# Fitting a helical minibinder to a Bacillota oxidoreductase

The site on this Bacillota oxidoreductase posed a mixed chemical problem. Its helices and loops presented basic side chains, nonpolar patches and exposed backbone, and a binder had to compensate for the water it displaced from each polar group.

Target sequence: MTRLEEVQYLRTEPDGRHYNCAQSLLVPFASEVGFTKEQADALGANFGAGMKMGSTCGVLTSALMLLGMKGCTPQQAAQLVQRFREKHQDTNCAALLSKAKEEGIPRKAHCDSLVLEMAKILDEEFFAPEQ

Starting binder, 90 residues: GRERIRRMAREAVEVADRDSNRFYDILLDVGEDYISDKHPDRSARVMAEFAKEIVRNGRADLAYDFVDAVRRNLDGKRASYVEREVIRAQ

The two are predicted to dock like this:
Amino acid sequence: MTRLEEVQYLRTEPDGRHYNCAQSLLVPFASEVGFTKEQADALGANFGAGMKMGSTCGVLTSALMLLGMKGCTPQQAAQLVQRFREKHQDTNCAALLSKAKEEGIPRKAHCDSLVLEMAKILDEEFFAPEQ
Amino acid sequence: GRERIRRMAREAVEVADRDSNRFYDILLDVGEDYISDKHPDRSARVMAEFAKEIVRNGRADLAYDFVDAVRRNLDGKRASYVEREVIRAQ
Repeated sequence: MTRLEEVQYLRTEPDGRHYNCAQSLLVPFASEVGFTKEQADALGANFGAGMKMGSTCGVLTSALMLLGMKGCTPQQAAQLVQRFREKHQDTNCAALLSKAKEEGIPRKAHCDSLVLEMAKILDEEFFAPEQ
Repeated sequence: GRERIRRMAREAVEVADRDSNRFYDILLDVGEDYISDKHPDRSARVMAEFAKEIVRNGRADLAYDFVDAVRRNLDGKRASYVEREVIRAQ
């Protein structure tokens, strides 16, 4: 299963388990940064729902964790944040959800699209092709 | 209406200890619907009903987690109103 396939798979709530947006990125990329899937799962556990308080989106925080572990430059991290902000007009989970609701987009579909969008950026731009 | 909000609160209590991710998703769903300026008093009453139902189900600790989310994402006035209603319901 490729990294992108695993991201999509986790969004199906396999075995009835709900993976939050941060876990959904950290777990499939865990081996690339020296974590077990269990460690990545635990690391992401408290970053769902904007760190449980509707603040910074778990898609963004988890991506920054991966870039940090990968050894990317501070400039690469800042550019990813800016790119996200320019495309989505906010970084806060609660604000992003409010905009999605105004546009008639269900929460799950909204969050799934953000997770997959970031997974593609990570897969294509920051991590080597899988073999 | 109010019965839907009470059902959401009971679901939140039901899942809180076994599915933390689902719990916080429910809290956000209740909170984010009321970011609008247009009806702040109505939104405060709905949020208070949610939090009070959590208290009625024996989980004031979770109701305070919701109060903190309201304060962080909306405003102190609505958060203080909801907090007072949580205290009163105890």

The binder approached with its second and fourth helices. Each step below was made on the best variant so far, the working design, and compared with it. All structures and outcomes were computed, and none was tested experimentally.

## 1. Asn73Glu

Asn73Glu scored below the starting design. In helix 4, the asparagine had hydrogen-bonded to the backbone of target Met53 and rested against Gly54 and Ala94. The variant had no reliable pose, but a carboxylate was plausibly costly beside these uncharged residues.

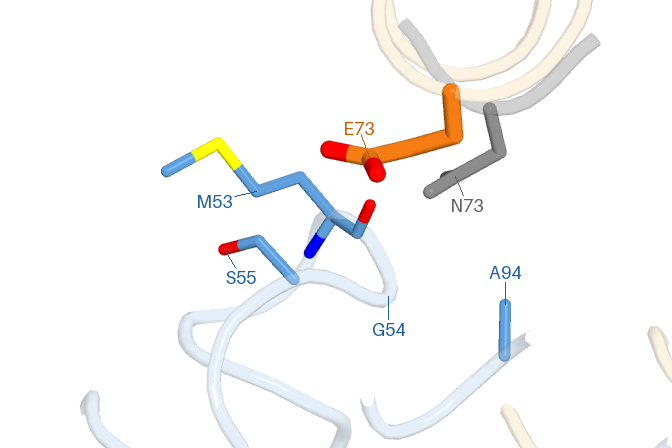
Asn73Glu overlaid on the earlier pose, with the old side chain gray, the new one orange, and target Met53, Gly54, Ser55 and Ala94 blue. The close-ups each come from a single predicted structure, whose polar contacts are dashed; the description keeps to bonds found in a majority of the models.

## 2. Asp29Asn + Glu32Asp

Asp29Asn + Glu32Asp was predicted to destabilize the complex. In helix 2, Asp29 had formed a salt bridge with target Arg107, while Glu32 lay against Leu97 and Ser98. Either the lost charge or the shorter reach could explain why the binder no longer docked convincingly.

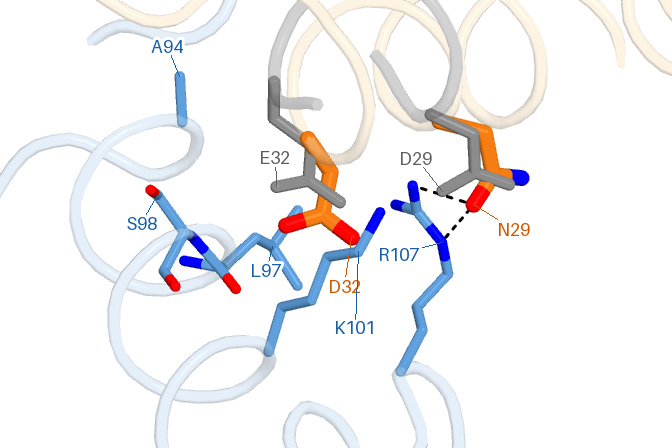
Asp29Asn and Glu32Asp with target Leu97, Ser98, Lys101 and Arg107.

## 3. Leu28Arg

Leu28Arg underperformed in silico. The helix 2 leucine had sat against target Ala49 and Leu97, a good match for its hydrocarbon side chain. Arginine left the pose uncertain, probably because that patch offered nothing to offset a charge.

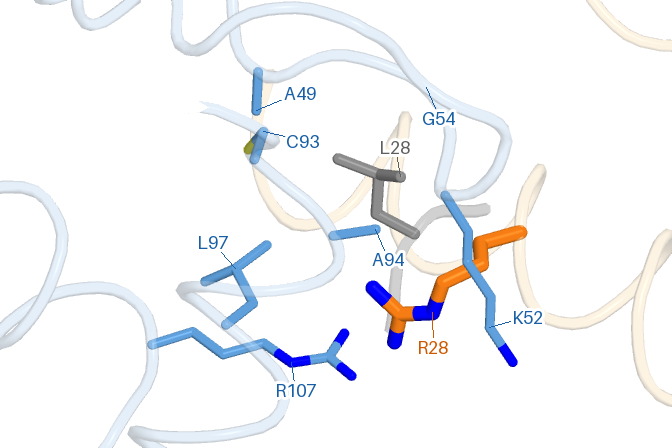
Leu28Arg among target Ala49, Cys93, Leu97 and Arg107.

## 4. Asn21Gln

Asn21Gln was expected to reduce affinity. Early in helix 2, Asn21 had nestled against target His18 and Asn20, hydrogen-bonding to the His18 backbone, Asn20 and Gln23. Glutamine kept the amide but gave no dependable pose, suggesting that this network could not accommodate an extra methylene.

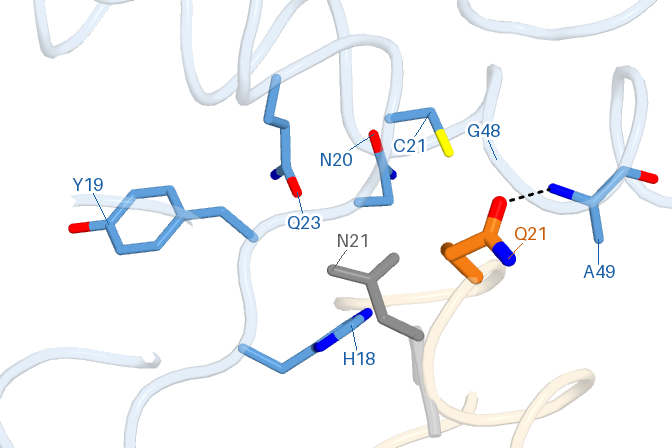
Asn21Gln beside target His18, Asn20 and Gln23.

## 5. Asn21Glu

Asn21Glu scored below the working design. Its placement at target His18, Asn20 and Gln23 could not be established. Glutamate is longer than asparagine and its carboxylate cannot donate hydrogen bonds, so both geometry and chemistry may have been mismatched.

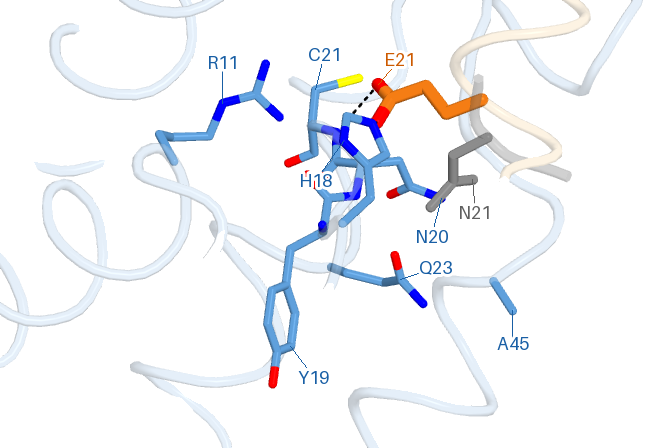
Asn21Glu with target His18, Tyr19, Asn20 and Gln23.

## 6. Asp19Gly

The loop replacement Asp19Gly was predicted to diminish binding. Asp19 had only grazed target His18, so its contacts hardly explained the loss of a well-defined pose. Glycine may have loosened the loop leading into helix 2.

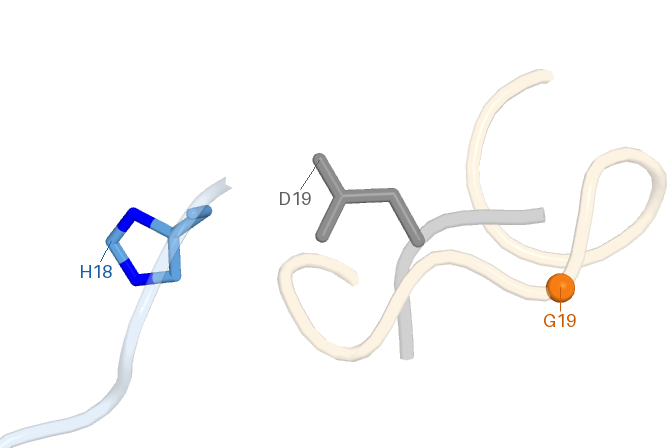
Asp19Gly overlaid on the earlier pose, near target His18.

## 7. Asp25Gln + Glu32Asp

Together, Asp25Gln + Glu32Asp underperformed in silico. In helix 2, Asp25 had hydrogen-bonded to target His18 and paired with Arg107. Glutamine removed that charge, while aspartate shortened the side chain facing target Leu97 and Ser98. The docking became uncertain, and neither replacement could be blamed alone.

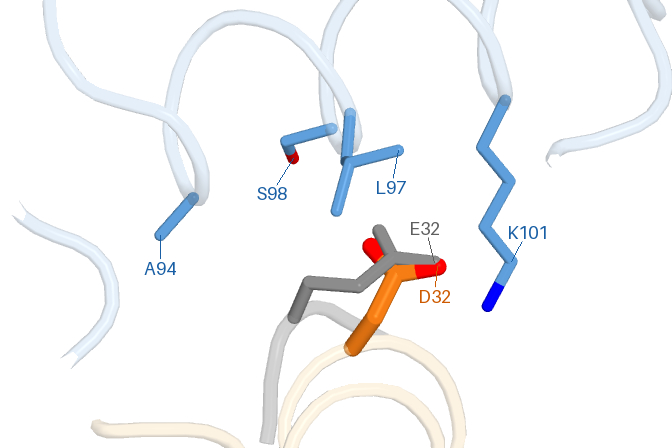
Glu32Asp with target Ala94, Leu97, Ser98 and Lys101.

## 8. Tyr24Gln

Tyr24Gln was predicted to destabilize the complex. The helix 2 tyrosine had leaned on target Lys52, a residue with a long hydrocarbon stem beneath its charge. Glutamine yielded no trustworthy pose, perhaps because it supplied too little nonpolar surface.

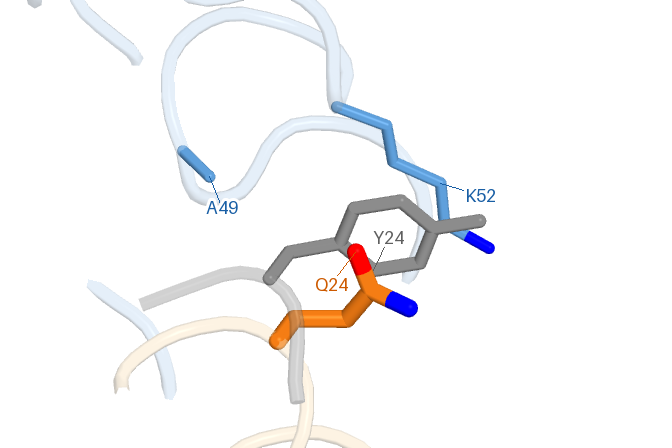
Tyr24Gln beside target Ala49 and Lys52.

## 9. Asp19Glu + Asp25Arg

Asp19Glu + Asp25Arg was expected to reduce affinity. The first replacement lengthened a residue that scarcely reached target His18, and the second reversed the charge facing target Arg107. Repulsion seemed the likelier cause, though paired changes and an unresolved pose left that an inference.

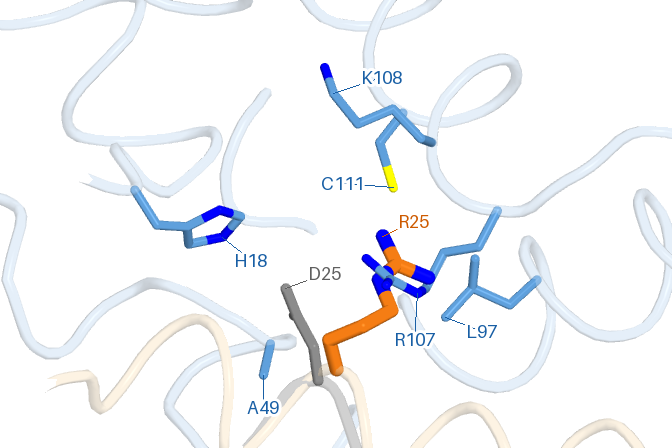
Asp25Arg overlaid on the earlier pose, with target His18, Arg107 and Lys108.

## 10. Tyr24Leu

Tyr24Leu scored about level with the working design. Leucine preserved the packing against target Lys52, suggesting that nonpolar bulk mattered more than aromaticity. Nearby contacts shifted: binder Leu28 and Glu32 gained contact with target Arg107, while Asp25 stopped packing against it and Glu32 left target Leu97. The starting sequence remained the working design.

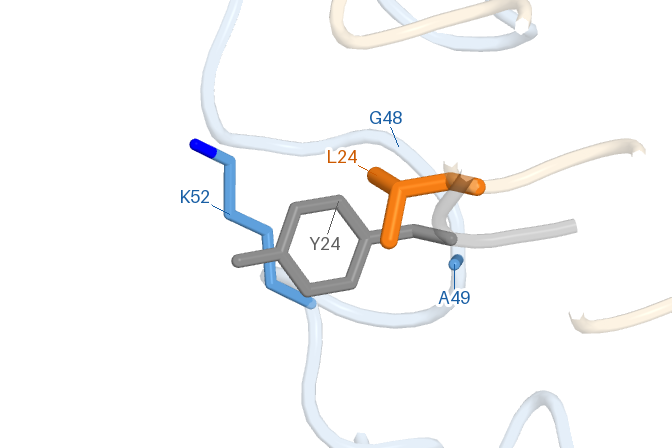
Tyr24Leu with target Gly48, Ala49 and Lys52.

## 11. Ala69Ile

Ala69Ile was predicted to boost binding greatly. Alanine at this helix 4 position had made no consistent target contact, whereas isoleucine reached Met53. The larger, branched side chain probably buried methionine surface that alanine had left exposed. This variant became the working design.

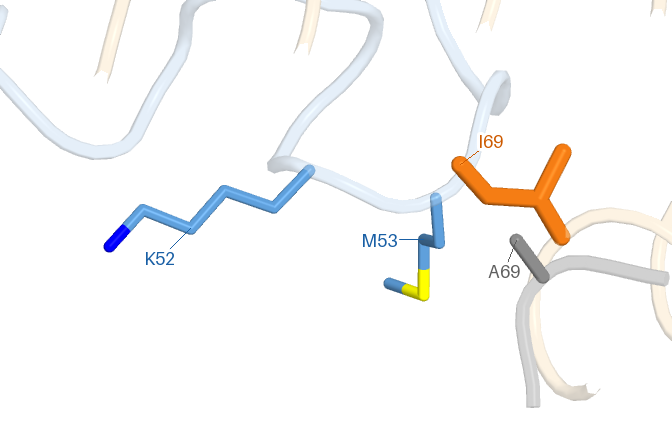
Ala69Ile beside target Lys52 and Met53.

## 12. Tyr24Glu + Ile35Gln

Tyr24Glu + Ile35Gln scored far below the working design. Tyr24 had covered target Ala49 and Lys52, while Ile35, in a binder loop, had no persistent target partner. No credible pose emerged. Losing nonpolar packing at position 24 would fit the earlier results, even with a lysine nearby to attract glutamate, but Ile35Gln may have contributed.

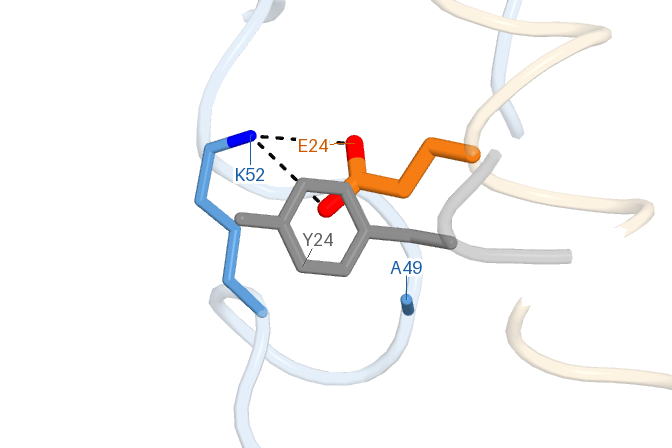
Tyr24Glu with target Ala49 and Lys52.

## 13. Asn73Val

Asn73Val outperformed the working design in silico and was carried forward. Valine gave up the hydrogen bond to the target Met53 backbone and only brushed Ala94. Elsewhere, binder Leu28 reached target Cys93, Glu32 hydrogen-bonded to the Ser98 backbone, and binder Asp68 replaced Arg72 against Met53. The benefit may therefore have come from a reseating of the interface, since valine's own contacts did not explain it.

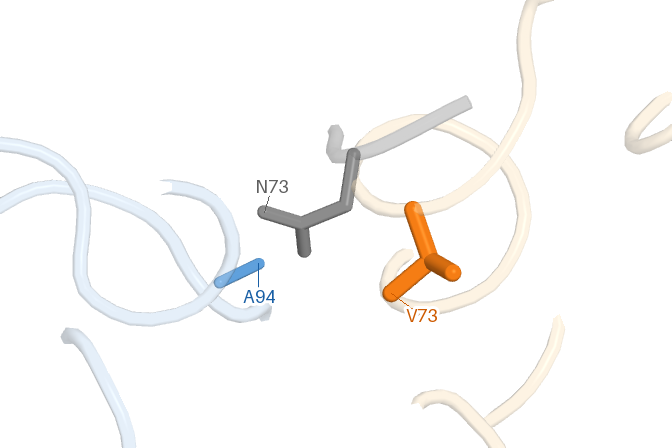
Asn73Val near target Ala94, with the earlier binder overlaid on the new pose.

## 14. Glu32Tyr + Arg72Asn

Glu32Tyr + Arg72Asn was expected to enhance affinity, and both replacements were kept. Tyrosine lost glutamate's contacts with target Ser98 but retained Leu97, spread across Lys101, Pro106 and Arg107, and hydrogen-bonded to the Ile105 backbone. In helix 4, Arg72 had lain against target Gly54 and Ser55; asparagine kept Gly54 and hydrogen-bonded to the Met53 backbone.

Binder Leu28 also met target Arg107, and the backbone of binder Ile35 bonded to Lys101. Both new side chains looked well matched to their surroundings, but their contributions could not be separated.

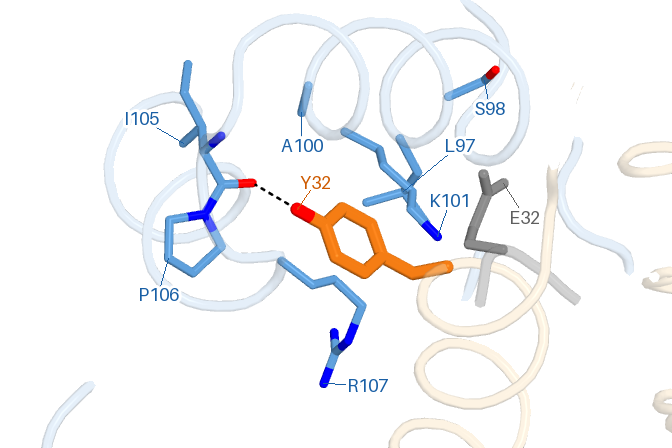
Glu32Tyr with target Leu97, Lys101, Ile105, Pro106 and Arg107.

## 15. Asp25Lys

Asp25Lys was predicted to diminish binding sharply. Aspartate had formed a salt bridge with target Arg107, despite lying near the acidic Glu13. Lysine touched target His18 but placed a positive charge beside Arg107. Trading attraction for repulsion was the likely cost, consistent with the paired replacements that had removed this acid.

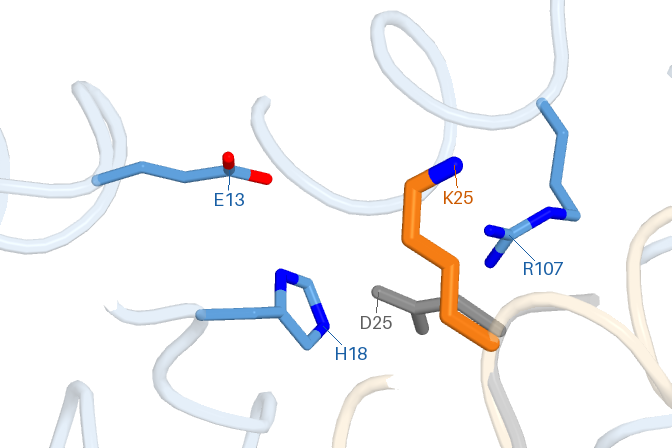
Asp25Lys among target Glu13, His18 and Arg107.

## 16. Tyr24Phe + Tyr34Phe

Tyr24Phe + Tyr34Phe left predicted binding essentially unchanged and was not adopted. Phe24 still covered target Ala49 and Lys52, and position 34, at the end of helix 2, still only skimmed Lys101. Binder Leu28 lost its contact with target Arg107. Neither hydroxyl appeared important.

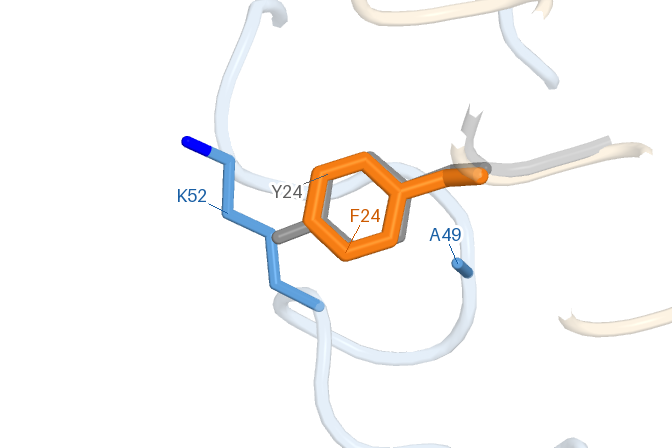
Tyr24Phe beside target Ala49 and Lys52.

## 17. Arg22Asp + Tyr32Phe

With Arg22Asp + Tyr32Phe, the binder underperformed in silico. Position 22 in helix 2 exchanged packing against target His18 for a hydrogen bond. Phe32 retained target Leu97 and its own backbone's bond to Lys101, but lost the bond to Ile105 and the packing across Lys101, Pro106 and Arg107. The hydroxyl may have anchored the ring, although Arg22Asp could share the blame.

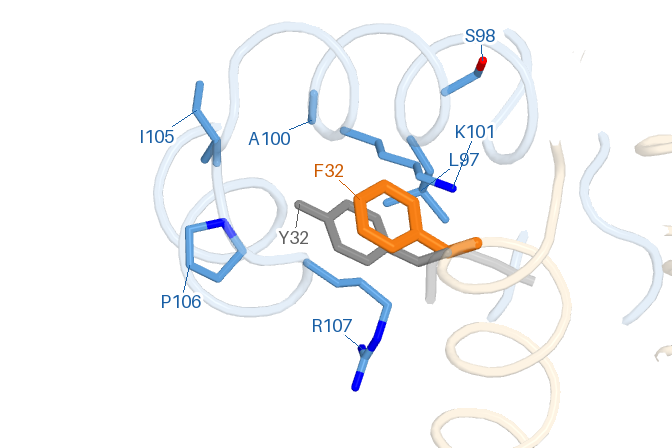
Tyr32Phe with target Leu97, Lys101, Ile105, Pro106 and Arg107.

## 18. Asn72His

Asn72His scored below the working design. Histidine kept the hydrogen bond to the target Met53 backbone and the contact with Gly54, and added Ser55. These contacts did not explain the decline; the ring may have fitted the loop less comfortably than a compact amide.

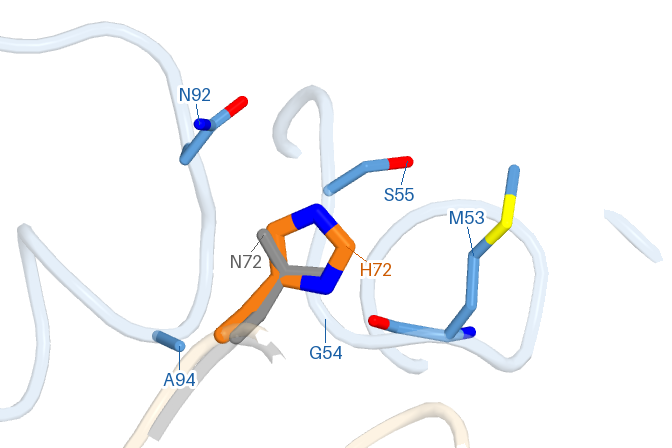
Asn72His beside target Met53, Gly54 and Ser55.

## 19. Asp68Val

Asp68Val was predicted to destabilize the complex. Both side chains lay against target Met53, and binder Asn72 gained contact with Ser55, so no lost interaction accounted for the result. Added hydrophobicity near the methionine was apparently not sufficient in itself.

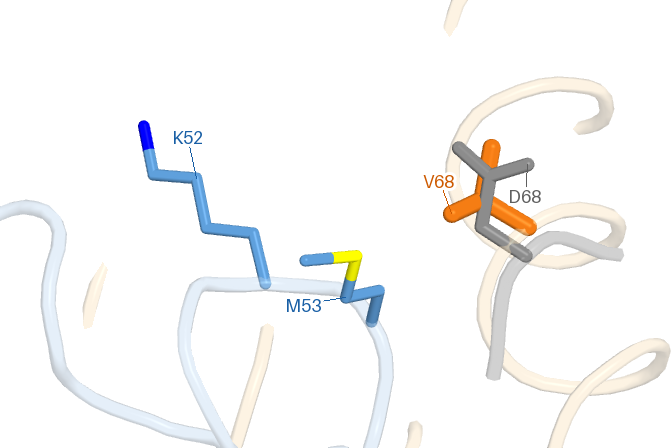
Asp68Val with target Lys52 and Met53.

## The final design and what the site favored

The best design came from step 14. It carried Glu32Tyr + Ala69Ile + Arg72Asn + Asn73Val, scored far above the start and had a confidently modelled interface.

Final sequence: GRERIRRMAREAVEVADRDSNRFYDILLDVGYDYISDKHPDRSARVMAEFAKEIVRNGRADLAYDFVDIVRNVLDGKRASYVEREVIRAQ

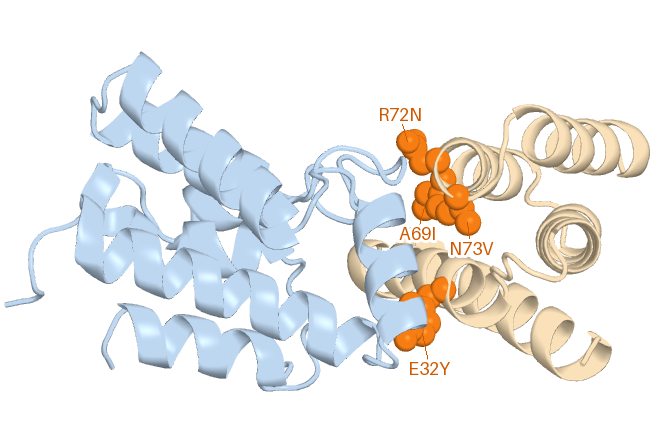
The final complex, with the target pale blue, the binder pale orange and the side chains that differ from the start as orange spheres.

Along binder helix 2, the predictions favored a short amide at position 21 for the polar site around target His18, Asn20 and Gln23. They favored acids facing target Arg107, clearly at position 25 and more tentatively at 29. Position 24 accepted tyrosine, phenylalanine or leucine against target Lys52, and Leu28 suited the patch around target Ala49 and Leu97. Tyrosine at 32 combined broad packing with a bond to the target backbone, though it was assessed only in paired replacements.

On helix 4, the clearest predicted gain came from isoleucine at 69 against target Met53. Valine was preferred at 73, asparagine at 72 and aspartate at 68. The predictions argued against positive charge at 25 or 28, glutamate at 73, longer side chains at 21, glutamine or glutamate at 24, and glycine at 19.